Student: A phenylalanine sits amid the helical face that our 71-residue minibinder covers on this target, an NrtR DNA-binding winged helix domain-containing protein from Actinomycetes.

Target: MDELAFDHRTILTDALERARSLLEYTTLATAFCAATFTINDLQKVYEIVWGIPVDPRNFRRKVKNVSGFVEDTGHRRHSNGRPAILYRPGPAHAPHPAMLRTSNGL

Starting binder: NNDSDLSEEAKRKLRSIIRKLEKNPDKYSSLISKLRKLLESGDVPKIIKVIAFYEATGNRFDLLEEFIKEI

The two are predicted to dock like this:
Amino acid sequence: MDELAFDHRTILTDALERARSLLEYTTLATAFCAATFTINDLQKVYEIVWGIPVDPRNFRRKVKNVSGFVEDTGHRRHSNGRPAILYRPGPAHAPHPAMLRTSNGL
Amino acid sequence: NNDSDLSEEAKRKLRSIIRKLEKNPDKYSSLISKLRKLLESGDVPKIIKVIAFYEATGNRFDLLEEFIKEI
């Protein structure tokens, strides 16, 4: 059997899956954003690491349901259309409930 | 334009990884070169994936070079 090729691909696949789980069970995604960020900025981090599109309405709802995940700064980013709320990282170290990829909204 | 806001913290984390590798530059010269090129490219999605992978593996450098080849 091709053990060397399988070992490397299995290790890489497991580590990539761990990175994806890291976003489910920690607040790591906010560390990739600027000091203040929109929900859309945060969503892009999840989409990059998970490698799948995420529904914006479900994502926004999940973020707002996680106590202490993000905090509204009171400021808005004006661009095209509706002003977007600017957030900062909240005090939580882990999202409760977790930011699950597969929870019925993907 | 505004997508560059994600890049500042990602680049800071990548620079930190490069500094750790530079403590043993003979051992990690190829990986350092690849990470510096990635940093210079400004490819934020790749930078984020590399950092997430690094964190998920418990900061293992040996796996990181293989991962960069795959992405």

What surrounds it?

Tutor: The target's Phe32 lies among greasy residues such as Leu28, Val45, Ile48 and Val49, with charged ones at the rim. The binder meets this face with helices 1, 3 and 4. All structures and outcomes here come from computation, not experiment.

Student: Each round mutates the baseline, the best binder so far. Is predicted binding stronger or weaker with Asp5Gln/Glu9Ile?

Tutor: Neither; about equal. In helix 1, Gln5 gives up a salt bridge to the target's Arg77, while Ile9 extends its reach from the target's Cys33 to Phe32 and Ala34. These may cancel, and neither mutation is kept.

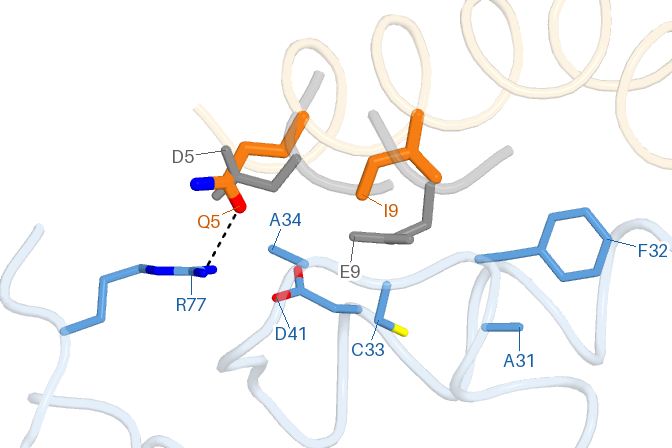
Asp5Gln/Glu9Ile near the target's Phe32, Cys33 and Arg77, with old side chains gray, new ones orange and target residues blue. Here and below, any dashes link polar atoms that lie close in one sampled model; some don't hold up in repeat predictions, and the text doesn't count them.

Student: Predict how Asp3Ser/Lys49Glu shifts affinity.

Tutor: Downward; affinity likely drops, and the binder has no reliable placement. Serine cannot form Asp3's salt bridge with the target's Lys44, and glutamate puts an acid on helix 3 beside the target's Ile48. Either could be responsible.

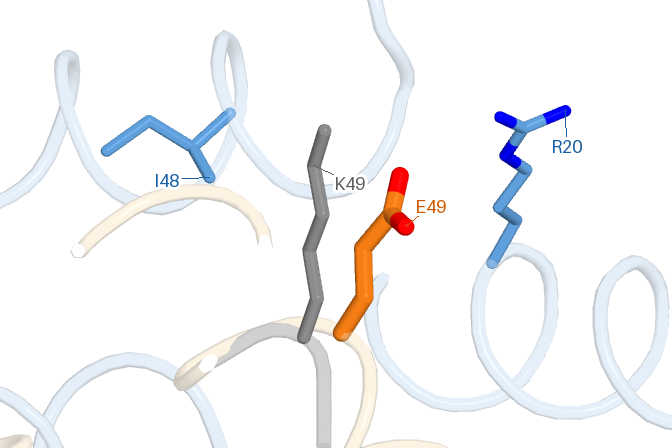
Lys49Glu near the target's Arg20 and Ile48.

Student: Is Leu6Ser/Ile51Phe a predicted upgrade?

Tutor: No, more of a sidegrade. Leu6 rests against the target's Lys44, whereas little Ser6 only grazes Phe32, Cys33 and Ala34. The binder's Phe51 meets the target's Phe32 just as isoleucine does. The baseline stands.

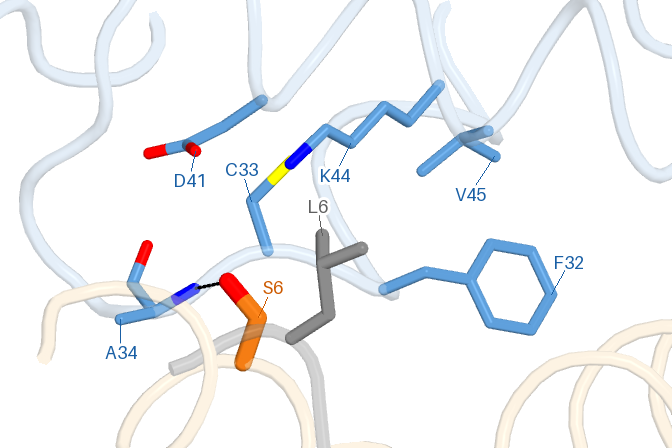
Leu6Ser near the target's Phe32 and Lys44.

Student: Which way does computed affinity move with Leu63Val/Glu70Tyr?

Tutor: Downward, and the docking becomes uncertain. Helix 4 loses both the leucine that touches the target's Ile11 and the acid that pairs with its Arg9, so blame cannot be assigned.

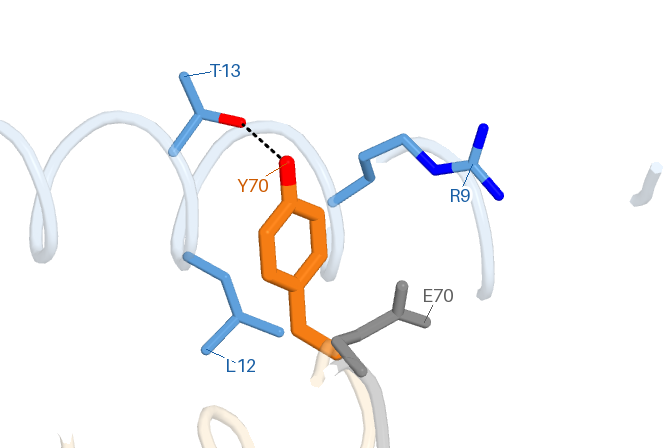
Glu70Tyr near the target's Arg9 and Leu12.

Student: Does Leu6Ile/Glu9Ile leave predicted binding intact?

Tutor: Yes, and it improves it, making a new baseline. Ile6 keeps the target's Lys44 and adds Val45; Ile9 keeps Cys33 and adds Phe32. Branched hydrocarbons plausibly suit this greasy patch, even though the binder's Asp5 loses its salt bridge. Ile9 brought no net gain alongside Gln5, but neither isoleucine is tested alone.

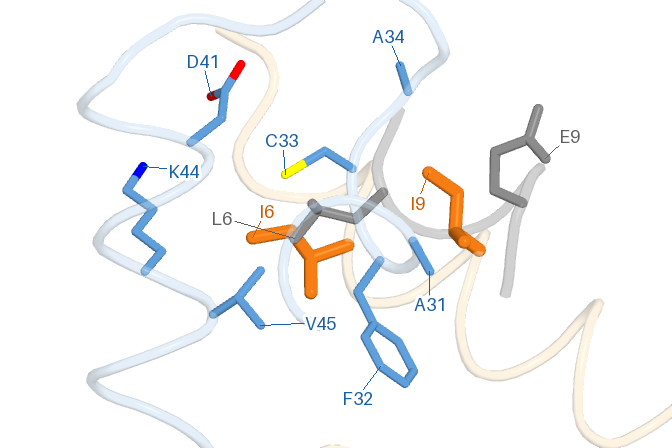
Leu6Ile/Glu9Ile near the target's Phe32, Cys33, Lys44 and Val45.

Student: Judge Asp3Gln/Lys13Gly: does predicted binding drop?

Tutor: Yes, steeply, with no dependable pose. Gln3 lacks the charge to pair with the target's Lys44. Glycine removes the chain that lies across the target's Ala31 and Phe32, and may also loosen helix 1.

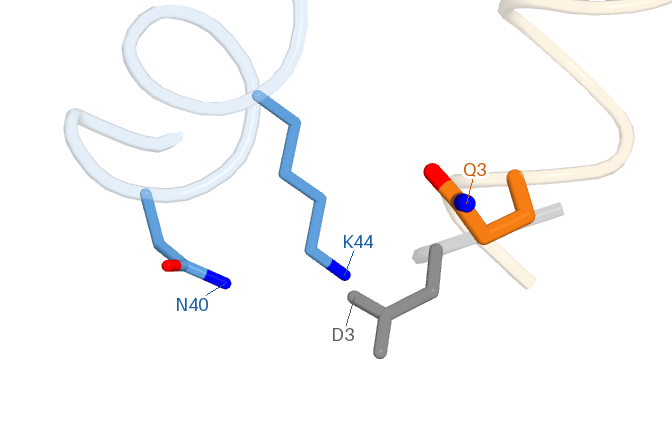
Asp3Gln near the target's Asn40 and Lys44.

Student: Pick the word for Phe67Met's predicted binding: stronger or weaker?

Tutor: Neither; about equal. Both side chains only brush the target's Leu12 and Leu16, so little seems at stake in this pose. Phe67 stays.

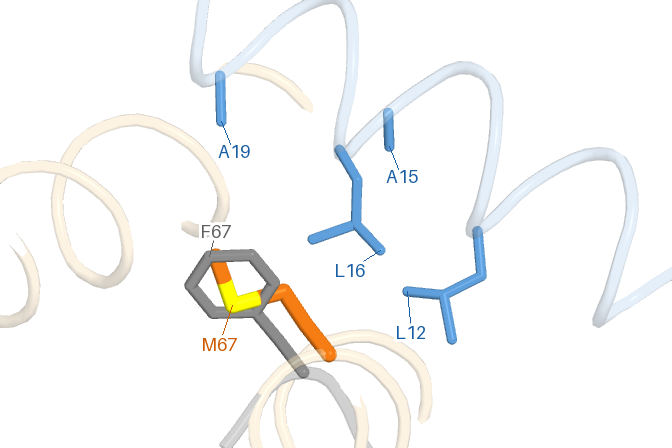
Phe67Met near the target's Leu12 and Leu16.

Student: Predict the direction in which Lys49Ile shifts affinity.

Tutor: Upward; affinity likely rises, and Ile49 joins the baseline. Lysine touches the target's Val49; isoleucine touches Ala19 as well. This mutation comes alone, so it earns the credit, probably by replacing a charge with hydrocarbon on a nonpolar surface. The gain comes despite the binder's Asp3 losing its salt bridge.

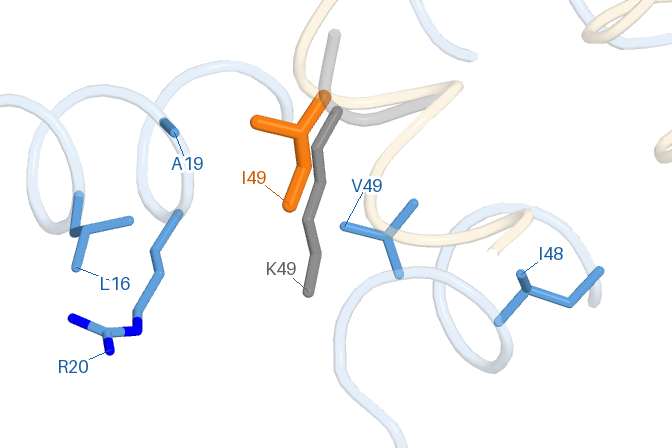
Lys49Ile near the target's Ala19 and Val49.

Student: Is Val44His/Ile48Val expected to be an upgrade?

Tutor: No, a severe downgrade, with no trustworthy placement. The binder's Ile48 spans the target's Phe32 and Val49, and valine may be too short for that. But histidine also brings polar bulk where Val44 skims the target's Ile48.

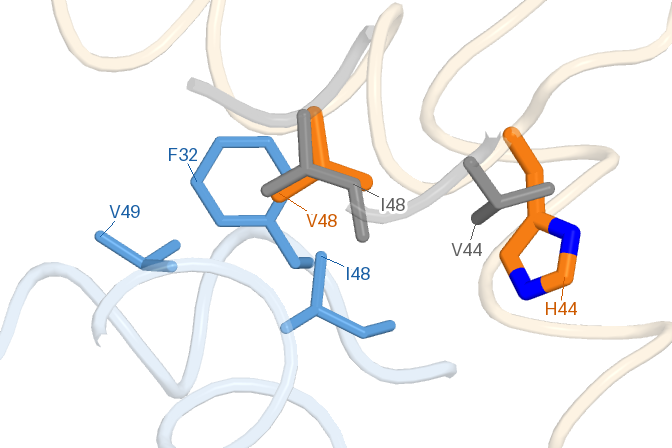
Val44His/Ile48Val near the target's Phe32, Ile48 and Val49.

Student: Where does modelled affinity go with Ile6Met/Pro45Trp?

Tutor: Far downward. Met6 retains the target's Val45 and Ile48 but loses Lys44. Trp45 keeps proline's contact with the target's Ile48, hydrogen-bonds to that residue's backbone and reaches Leu16. Meanwhile the binder's Ile48 parts from the target's Val49, so perhaps the large ring disturbs the central fit.

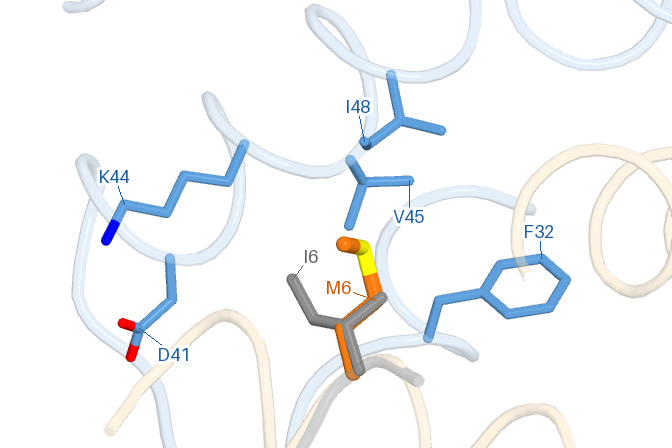
Ile6Met near the target's Lys44, Val45 and Ile48.

Student: Does Leu63Trp/Glu66Phe leave computed binding intact?

Tutor: No, it impairs it. Leu63 touches the target's His8, but Trp63 finds no lasting partner. Position 66 trades the target's Leu12 for Ile11. Extra aromatic bulk on helix 4 apparently finds little to fill.

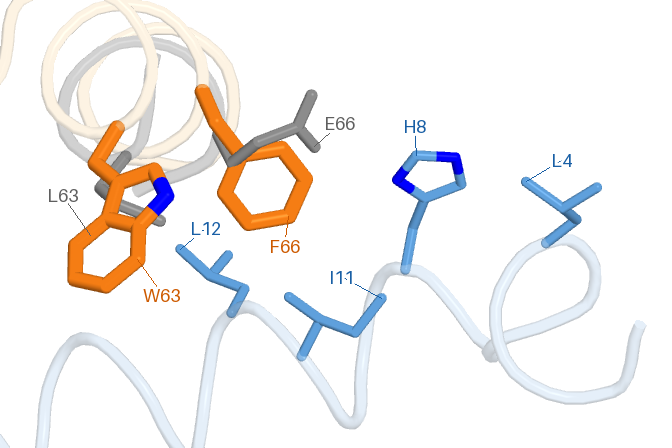
Leu63Trp/Glu66Phe near the target's His8, Ile11 and Leu12.

Student: Judge Lys20Phe/Pro45Asp: is binding predicted to drop?

Tutor: Yes, it drops. Position 20 has no stable target contact either way. Asp45 still meets the target's Ile48, but sets a charge against hydrocarbon. The binder shifts, regaining Asp3's salt bridge while pulling Ile6 off the target's Lys44, Val45 and Ile48. That looks like a poor trade.

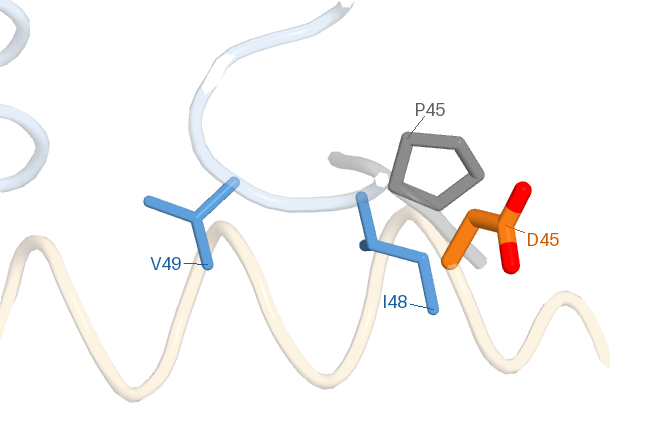
Pro45Asp near the target's Ile48 and Val49.

Student: Stronger or weaker predicted binding for Ile48Gly/Glu66Ile?

Tutor: Much weaker, and no convincing pose emerges. Glycine leaves nothing to span the target's Phe32 and Val49, a likely cause, though replacing Glu66 beside the target's Leu12 may contribute.

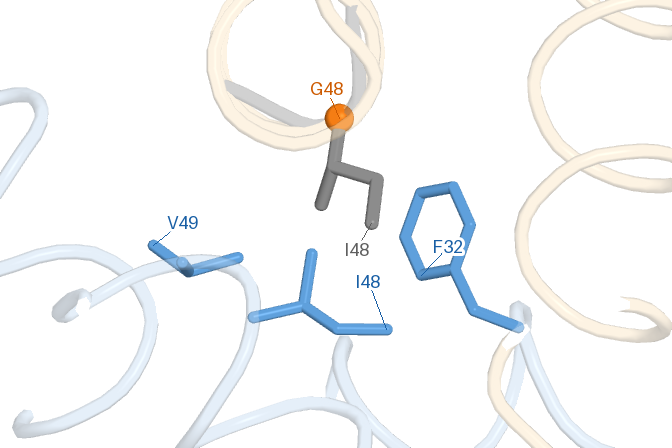
Ile48Gly laid onto the baseline's pose, near the target's Phe32 and Val49.

Student: Predict how Ile48Met/Phe67Leu shifts affinity.

Tutor: Downward; it likely drops. Met48 keeps the target's Phe32 and Val49 and adds Ile48, so its contacts don't explain the loss. Phe67 by now rests on the target's Ala15 and Ala19, whereas the smaller leucine only skims Ala15 and Arg18, which may matter.

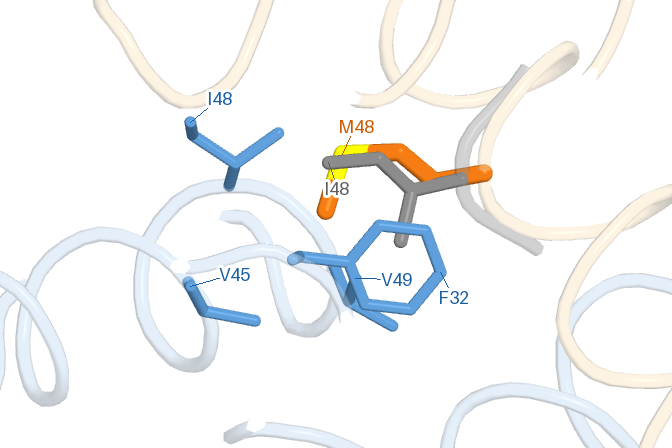
Ile48Met near the target's Phe32, Ile48 and Val49.

Student: Is Ala52Met/Ala56Lys an upgrade in the predictions?

Tutor: Yes, and both enter the baseline. These helix 3 alanines hardly reach the target's Leu22 and Leu28. Met52 nestles against its Leu22, Leu23, Leu28 and Phe32, while Lys56 lies along Leu22 and Thr26. Longer chains seem to fill vacant space, though their shares cannot be separated.

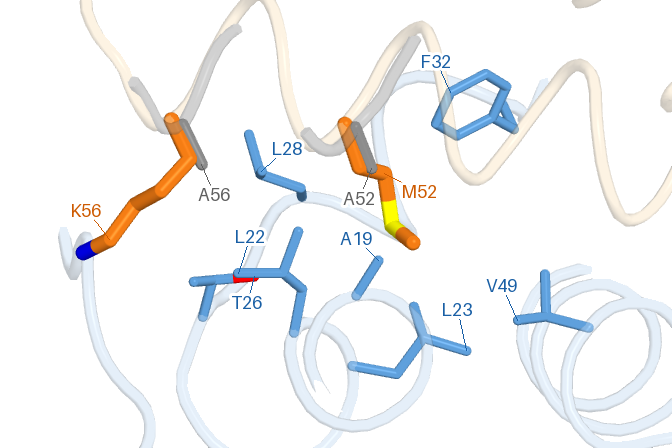
Ala52Met/Ala56Lys near the target's Leu22, Leu23, Thr26, Leu28 and Phe32.

Student: Which way does predicted affinity move with Asn2Ser/Phe53Lys?

Tutor: Upward, so both are carried forward. Position 2 switches from the target's Lys44 to Asp41, and the binder's Ile6 gains the target's Phe32. Position 53 only brushes the target's Leu22 either way. Lysine may suit that fringe better than an underused ring, but the contacts don't settle the cause.

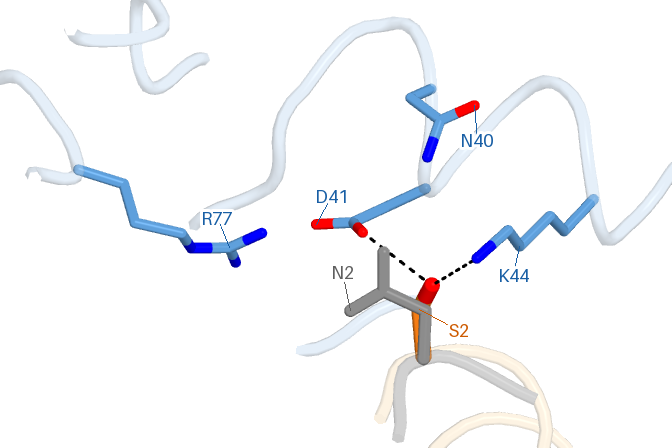
Asn2Ser near the target's Asp41 and Lys44.

Student: Does Asp3Tyr/Lys53Ser leave modelled binding intact?

Tutor: Yes, essentially untouched. Tyr3 leans on the target's Ile48, which aspartate only grazes, but the binder's Ile6 loses the target's Phe32. Ser53 is as distant a partner for the target's Leu22 as lysine. The baseline stays.

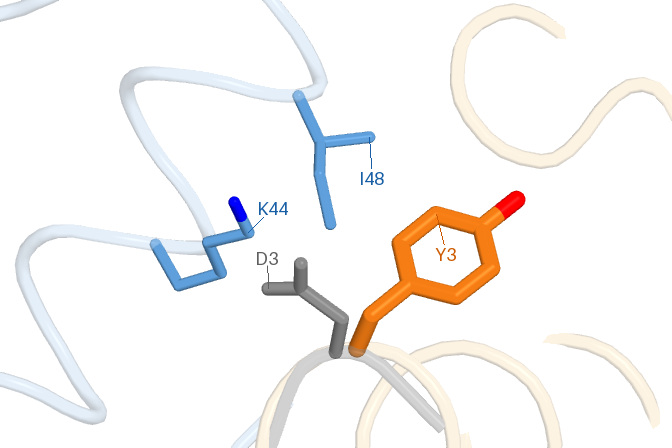
Asp3Tyr near the target's Lys44 and Ile48.

Student: Which design comes out best overall?

Tutor: The one carrying Asn2Ser/Leu6Ile/Glu9Ile/Lys49Ile/Ala52Met/Phe53Lys/Ala56Lys. It is predicted to bind far better than the start, with a confidently modelled interface.

Final binder: NSDSDISEIAKRKLRSIIRKLEKNPDKYSSLISKLRKLLESGDVPKIIIVIMKYEKTGNRFDLLEEFIKEI

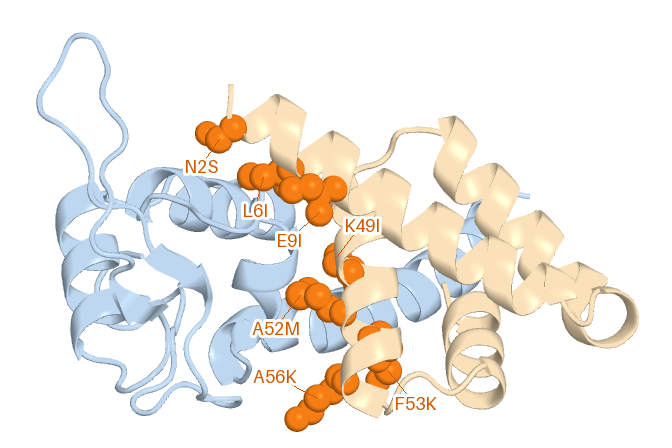
The final complex, with the target pale blue, the binder pale orange and side chains that differ from the start as orange spheres.

Student: What does this target want from a binder?

Tutor: The predictions favor a hydrophobic collar around the target's Phe32, built from the binder's Ile6, Ile9, Ile48, Ile51 and Met52, with Ala10 and the long stem of Lys13. They favor isoleucine at binder position 49, facing the target's Ala19 and Val49, and long chains at 52 and 56, reaching its Leu22. Compact Pro45 suits the target's Ile48, and the binder's Phe67 rests on the target's Ala19. Polar side chains fit at fringe positions 2 and 53, and the starting salt bridges appear dispensable.

They discourage replacing the binder's Ile48, placing acids at 45 or 49, tryptophan at 45 or 63, and glycine at 13. Those warnings all come from paired mutations, so each remains an inference.